# A nanobody interface on a Burkholderiales response regulatory domain

A lysine near the end of a helix places a positive charge beside a largely hydrophobic patch on the target, a response regulatory domain-containing protein from Burkholderiales. The binder is a nanobody (VHH) modelled against this site. All structures are predictions, and every outcome is computed from them rather than measured.

Target sequence: MVCIVDDDEAIRLATADLVSSLGWDAYAFASAEEFLASACVEQTTCLISDVLMPGLSGLDLHNRLIELGCAPPTILMTAVLSAVPPAEIQAKIKANSIMALLEKPVDAAILAQYLALISGGP

Starting nanobody: EVQLVESGGGVVQPGRSLRLSCAASGFTFSDEDMHWVRQAPGKGLEWIGNINENGTPIYNPSLKSLVTISRDDSTNTLYLQMNSLRAEDTAIYYCARLNFYGGPNPGDDDYWGKGTLVTVSS

Modelled complex:
């Protein structure tokens, strides 16, 4: 089960469709709070979340899941990756134990590679 | 020069436990997220999990109940504890320093050990 969290409906639906086209069950949420209140939290195989959202950010969400002891491998998405210096990107990945920080719109081939790594496939 | 050397592999009987070690050198081990990845014969790479600089692990959910990742920064050593081993756990096990971030060329700064073979056979 791959869970998608993004407050932008168009991106949320497109990401869920992409995940489904790659062969995964996709469940989508409009906020970090909605996801945290759901029954999906402990069943999540991979979390794909927007970084910048109203309320809890994607980083806040991931840290909350670490504190709860149920953090899955997590991919964060951002609109502009080039606005962040490379050293700061690596520091965010290391400090938050996320799997990846990807630029939106997410490339299907790149996402497929990360999901395949988690599943041990092709 | 970065070096990662895995050890502790071998032939084990099903249901047994095994601990793998990875000796790291050539970089500041305590500052890096470290990963375990395996490759079964004829299969793709399967990510087992990571452990961040603070000692917080994140696991592939399919393996979470079977494995424990730990680190000893005083000896620059990464560990993988595997329990209740099965024939399907037969694989080459790799220690890695992976840079999972959203650059156009994921994996460019990755460093891998040569792997240690674990064979689970009666």
């Amino acid at each position: 089960m791959v869970c998608i969290v993004d407050d932008d409906e168009a991106i949320r639906l497109a990401t869920a469709d992409l995940v489904s086209s790659l062969g995964w069950d996709a469940y989508a949420f409009a906020s970090a709070e909605e996801f945290l209140a759901s029954a999906c939290v402990e069943q999540t195989t991979c979390l794909i979340s927007d970084v910048l959202m109203p309320g809890l950010s994607g980083l806040d969400l991931h840290n909350r899941l670490i504190e709860l002891g149920c953090a899955p491998p997590t991919i964060l998405m951002t609109a502009v990756l080039s606005a962040v210096p490379p050293a700061e990107i690596q520091a965010k990945i290391k400090a938050n134990s996320i799997m990846a920080l990807l630029e939106k719109p997410v490339d299907a081939a790149i996402l497929a590679q990360y999901l395949a790594l988690i599943s041990g496939g092709p | 020069e970065v070096q990662l050397v895995e050890s502790g592999g071998g032939v084990v009987q099903p249901g047994r436990s095994l601990r793998l070690s990875c000796a790291a050198s050539g970089f500041t081990f305590s500052d890096e997220d470290m990963h375990w990845v395996r490759q079964a014969p004829g299969k793709g790479l399967e990510w087992i999990g990571n452990i961040n600089e603070n000692g917080t692990p994140i696991y592939n959910p399919s393996l979470k109940s079977l494995v424990t990742i730990s680190r000893d920064d005083s000896t620059n050593t990464l560990y993988l504890q595997m329990n209740s081993l099965r024939a399907e756990d037969t694989a080459i096990y790799y220690c890695a320093r992976l840079n999972f971030y959203g650059g156009p060329n994921p994996g460019d700064d990755d460093y891998w050990g040569k792997g240690t073979l674990v064979t689970v056979s009666s």

Numbering is sequential along each chain, not by an antibody scheme, and residues belong to the binder unless marked as the target's. The lysine, target Lys94, initially forms a salt bridge with Glu32 and rests against Asp33, both in CDR1. In CDR2, Asn52 hydrogen-bonds to target Ser97. In CDR3, Phe100 lies against target Met99, Ala100, Tyr114 and Leu117, and Tyr101 against target Ile89, Gln90 and Ile93. Each variant is compared with the working design, the best so far, and its mutations are dropped unless stated otherwise.

## CDR1 and CDR2 around target Lys94 and Ser97

Asp31Gln with Asn52Lys underperforms the starting design in silico by a wide margin. Asp31 only grazes target Lys94, whereas Asn52 supplies a hydrogen bond that a long, charged lysine may be unable to reproduce. The variant has no reliably predicted pose, so its contacts are unknown.

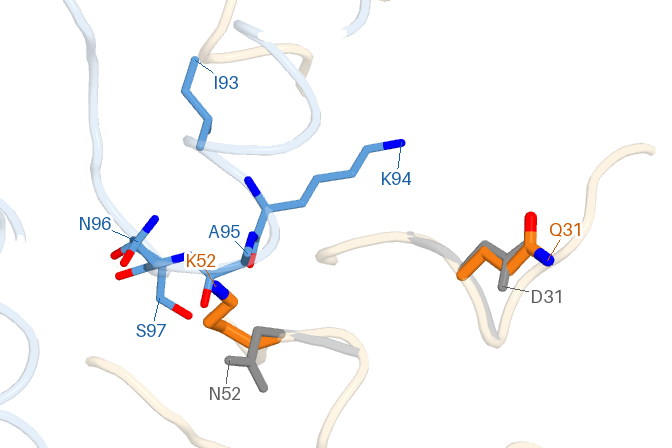
Asn52Lys and Asp31Gln, laid onto the earlier pose, with old side chains in gray, new ones in orange and target Ile93 to Ser97 in blue. These views use one predicted model apiece and draw its polar contacts as dashes; the text counts only contacts that most of the models share.

Asp33Ser with Asn105Val outperforms the starting design in silico and becomes the working design. Where aspartate simply leaned on target Lys94, the small serine hydrogen-bonds to its backbone. In CDR3, Val105 brushes target Gln113 and Tyr114, where asparagine had no lasting contact. Either mutation could account for the gain.

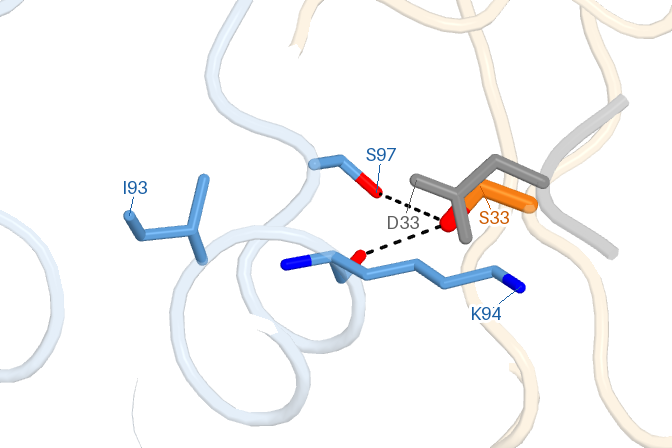
Asp33Ser beside target Ile93, Lys94 and Ser97.

## The CDR3 aromatic pair and its surroundings

The variant carrying Asn50Tyr and Phe100Asn underperforms heavily in silico. In CDR2, Asn50 hydrogen-bonds to the backbone of target Ser97, and tyrosine extends this bonding to target Ile98 and Met99. However, Asn100 gives up the phenylalanine's packing against target Met99 and Tyr114 and its backbone bond to target Leu101. Losing a ring from this hydrophobic surface plausibly outweighs the added contacts.

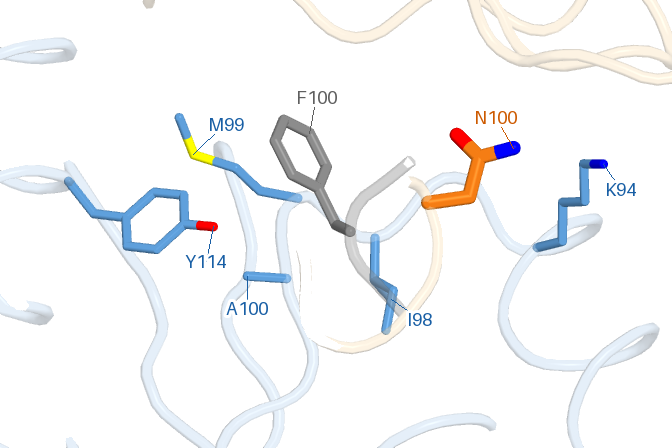
Phe100Asn among target Lys94, Met99, Ala100 and Tyr114.

Combining Ser33Arg and Tyr101Asn also underperforms greatly in silico. The mutations replace the serine bonded to target Lys94 and a ring that now only skims target Gln90. No dependable pose emerges, though repulsion between arginine and the target lysine is one possible cause.

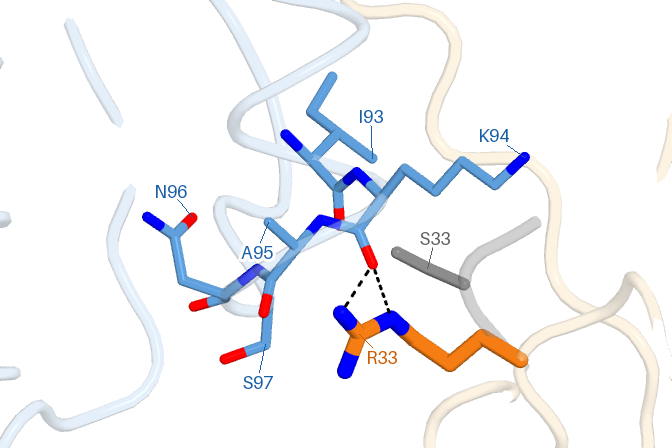
Ser33Arg near target Ile93 to Ser97.

With Tyr101Asp and Pro106Met, the design underperforms by a large margin in silico. Asp101 trades light contact with target Gln90 for light contact with target Leu101 and Tyr114, while neither residue at 106 steadily engages the target. A carboxylate near hydrophobic groups may be costly, but these small contact changes do not explain so large a drop.

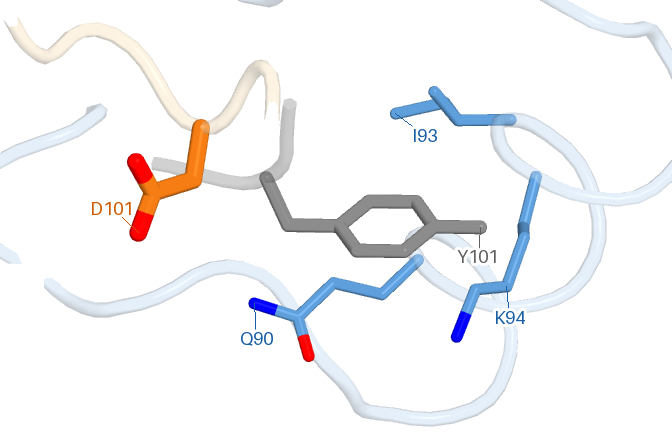
Tyr101Asp with target Gln90, Ile93 and Lys94.

Gly102Trp with Val105Phe performs on a par with the working design in silico and is not kept. Glycine just reaches target Leu81 and Leu101, whereas tryptophan settles against target Pro85, Gln90 and Leu101. Phe105 loses the valine's light contacts with target Gln113 and Tyr114. The effects may cancel, or both may be small.

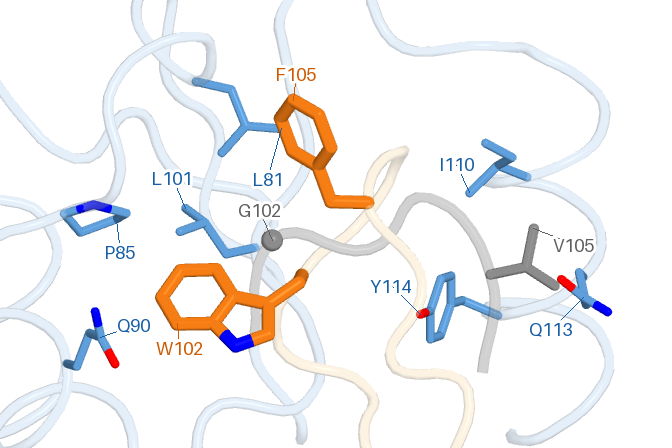
Gly102Trp and Val105Phe with target Pro85, Gln90, Leu101, Gln113 and Tyr114.

Glu32Ser paired with Tyr101Ala underperforms severely in silico. Serine loses the salt bridge to target Lys94, and alanine replaces the aromatic ring with a methyl group that scarcely meets target Leu101. Both losses are plausible causes, and the variant does not separate them.

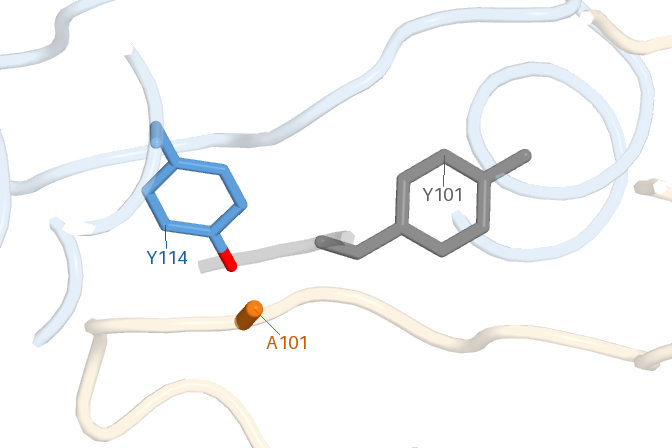
Tyr101Ala near target Tyr114, with the old binder laid onto the new pose.

## The target backbone from Ile93 to Ile98

Ser33Lys with Pro106Tyr underperforms in silico. The longer lysine hydrogen-bonds to the backbone of target Asn96 and Ile98 instead of target Lys94, and Tyr106 makes a glancing contact with target Leu117. Further contacts appear elsewhere, so the drop may reflect the cost of holding a positive charge near the target lysine.

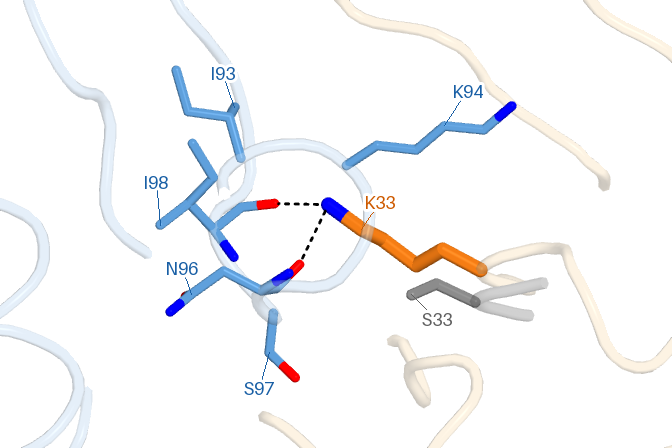
Ser33Lys beside target Lys94, Asn96 and Ile98.

Introducing Asn52Tyr and Gly103Ile gives a variant that underperforms sharply in silico. In the working design, Asn52 sits against target Ala95 and bonds to its backbone, while Gly103 grazes target Tyr114. A tyrosine may not fit the short amide's niche, but there is no reliable pose to confirm this.

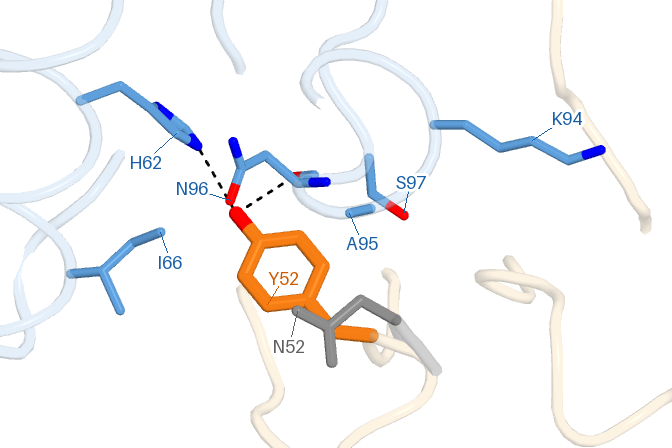
Asn52Tyr with target His62, Ile66, Ala95 and Ser97.

## The rim of the interface

Asp31Glu with Gly102Ile underperforms the working design in silico. The backbone hydrogen bond from position 31 to target Lys94 gives way to a marginal contact. Ile102 gains packing against target Pro85 and Gln90, which apparently does not compensate.

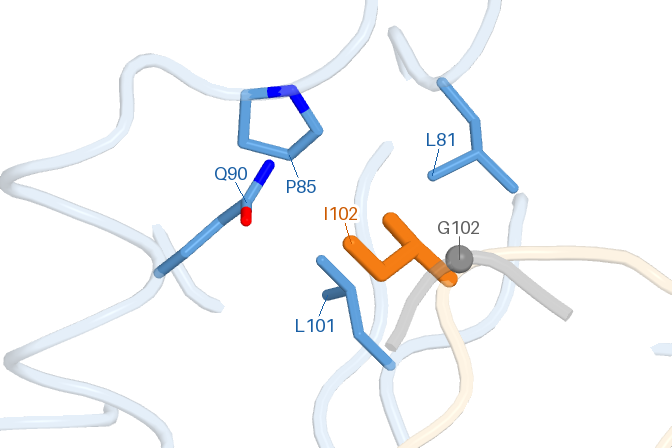
Gly102Ile among target Leu81, Pro85, Gln90 and Leu101.

The CDR3 pair Gly103Ile and Val105Glu likewise underperforms in silico. Ile103 rests on target Ile110 and Gln113, where glycine only brushed target Tyr114, and Glu105 retains just a light touch on target Gln113. Reduced loop flexibility or the added charge could offset the new packing.

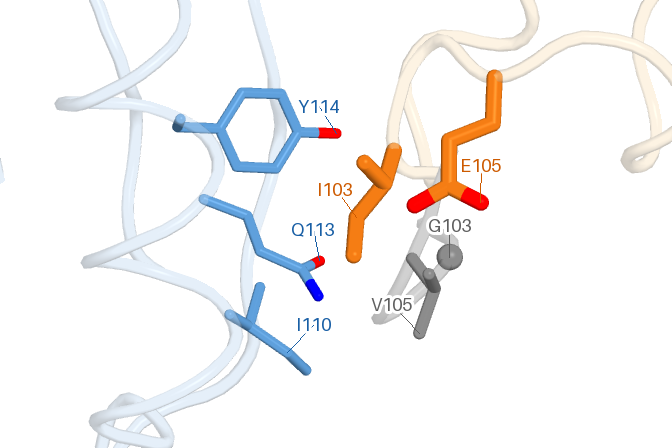
Gly103Ile and Val105Glu near target Ile110, Gln113 and Tyr114, with the old binder laid onto the new pose.

## CDR1, CDR2 and the adjoining aromatics

Ser33Glu together with Tyr101Asn underperforms by a wide margin in silico. The serine bonded to target Lys94 and the ring near target Gln90 are both replaced, and no trustworthy pose results. Opposite charges at 33 thus fare similarly alongside Tyr101Asn, which could implicate the shared loss of tyrosine, charge of either sign, or both.

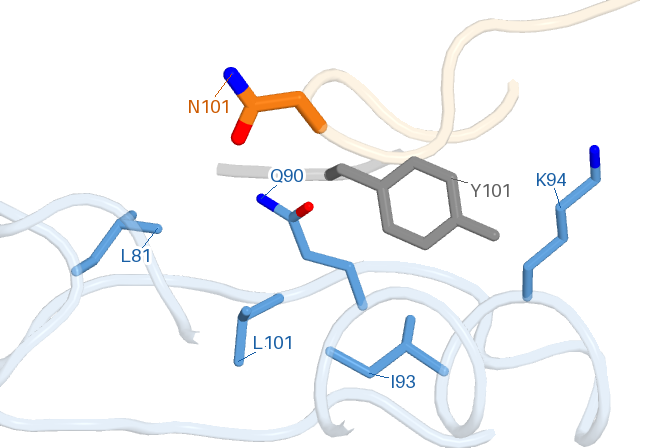
Tyr101Asn with target Gln90, Ile93, Lys94 and Leu101.

A variant with Thr56Ile and Gly107Asp underperforms in silico. Ile56 turns a faint CDR2 contact with target Ile66 into hydrophobic packing, while position 107 in CDR3 has no stable contact before or after. The contacts do not explain the result.

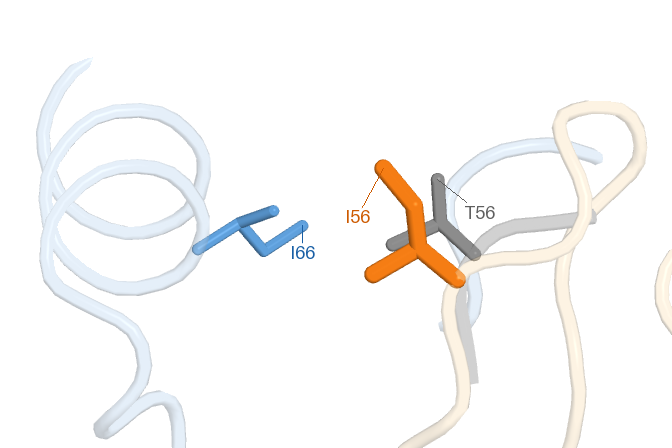
Thr56Ile beside target Ile66.

Asn50Arg plus Phe100Tyr underperforms greatly in silico and cannot be placed reliably on the target. Arginine is much longer than the amide bonded to target Ser97, and tyrosine adds a hydroxyl to the ring lying against target Met99 and Tyr114. Either could disturb a close fit.

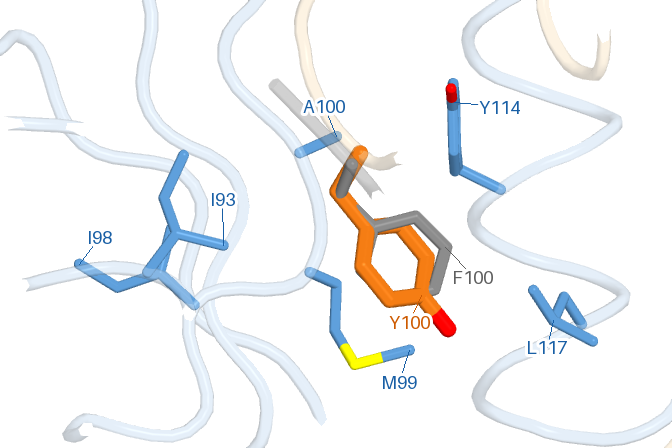
Phe100Tyr among target Ile93, Met99, Tyr114 and Leu117.

## The CDR3 glycines

Ser33Lys with Gly102His underperforms heavily in silico. Histidine makes far more contact than glycine, lying against target Leu102, Ile110 and Tyr114 and hydrogen-bonding to that tyrosine and to the backbone of target Leu101. Lys33 bonds to the backbone of target Ile93, Asn96 and Ile98, and Asn52 loses its bond to target Ala95. The rearrangement around position 33 may cost more than the histidine adds.

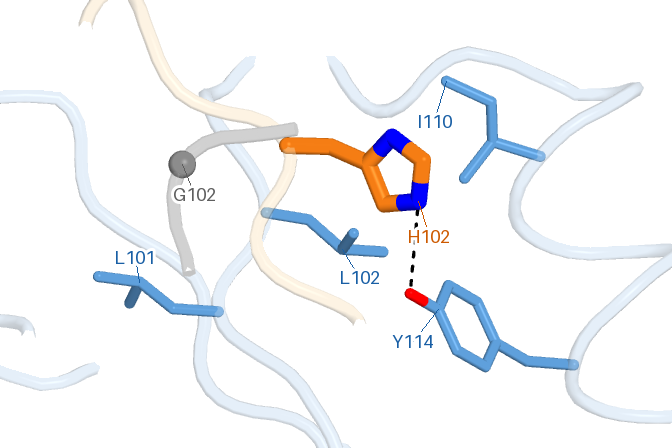
Gly102His with target Leu101, Leu102, Ile110 and Tyr114, with the old binder laid onto the new pose.

Replacing both glycines, through Gly102Leu and Gly103Asp, underperforms in silico. Leu102 merely grazes target Ala83 in place of target Leu81 and Leu101, and Asp103 loses touch with target Tyr114. The side chains may constrain the loop without adding useful packing.

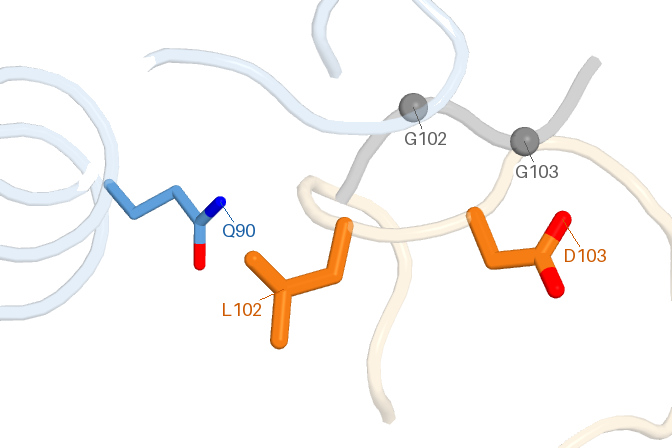
Gly102Leu and Gly103Asp near target Gln90, with the old binder laid onto the new pose.

## CDR1 and the base of CDR3

Ser33Leu with Asp108Pro outperforms the working design in silico, and both mutations are kept. Leucine exchanges the serine's hydrogen bond for packing against target Lys94 and Ser97, plausibly using the hydrocarbon stem of the lysine. Ile58 gains packing against target Ile66, Phe100 against target Lys94, and Tyr101 against target Gln90. Position 108 has no steady target contact in either form, but proline could help by stiffening CDR3, so neither mutation can take sole credit.

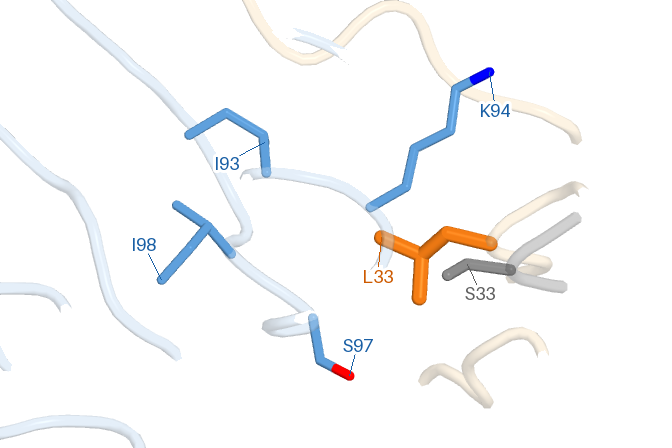
Ser33Leu beside target Ile93, Lys94, Ser97 and Ile98.

## The complete interface

This variant is the best overall. It differs from the start by Asp33Leu, Asn105Val and Asp108Pro, outperforms it in silico by a wide margin, and has a confidently predicted interface.

Final nanobody: EVQLVESGGGVVQPGRSLRLSCAASGFTFSDELMHWVRQAPGKGLEWIGNINENGTPIYNPSLKSLVTISRDDSTNTLYLQMNSLRAEDTAIYYCARLNFYGGPVPGPDDYWGKGTLVTVSS

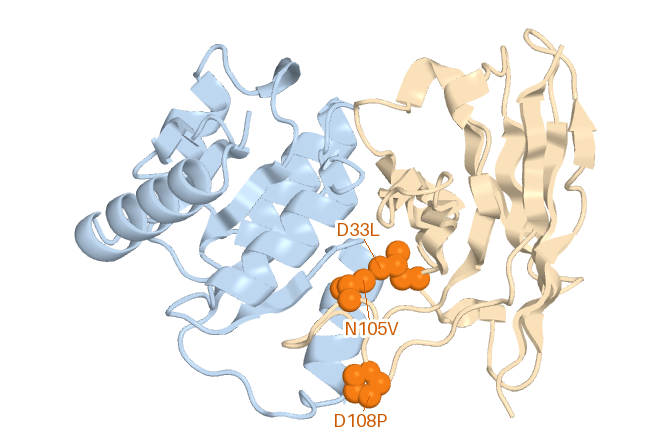
The final complex, with the target in pale blue, the binder in pale orange and side chains that differ from the start as orange spheres.

The predictions favor a binder that surrounds target Lys94, with an acidic Glu32 for the salt bridge and an uncharged neighbour at 33, leucine in the best design. They favor short amides at 50 and 52, bonded to the backbone of target Ser97 and Ala95. They also favor aromatic rings at 100 and 101: Phe100 against target Gln90, Ile93 and Lys94, and Tyr101 against target Pro85 and Gln90.

The CDR3 backbone bonds to target Leu101, Gln113 and Tyr114, with glycine suiting 102 and 103 and a small hydrophobic Val105 resting on target Tyr114. Position 102 can accommodate bulk, but no variant that adds it comes out ahead. Trp47, Ile58 and Pro61, never varied here, provide further nonpolar packing, with the framework tryptophan covering target Pro73, Met99 and Leu117.

The predictions disfavor charge at 33, large side chains at 50 or 52, and replacement of Glu32, Phe100 or Tyr101, although each of these preferences is inferred from paired mutations. Extra contacts at the rim do not reliably improve predicted binding, especially when central contacts are lost in exchange.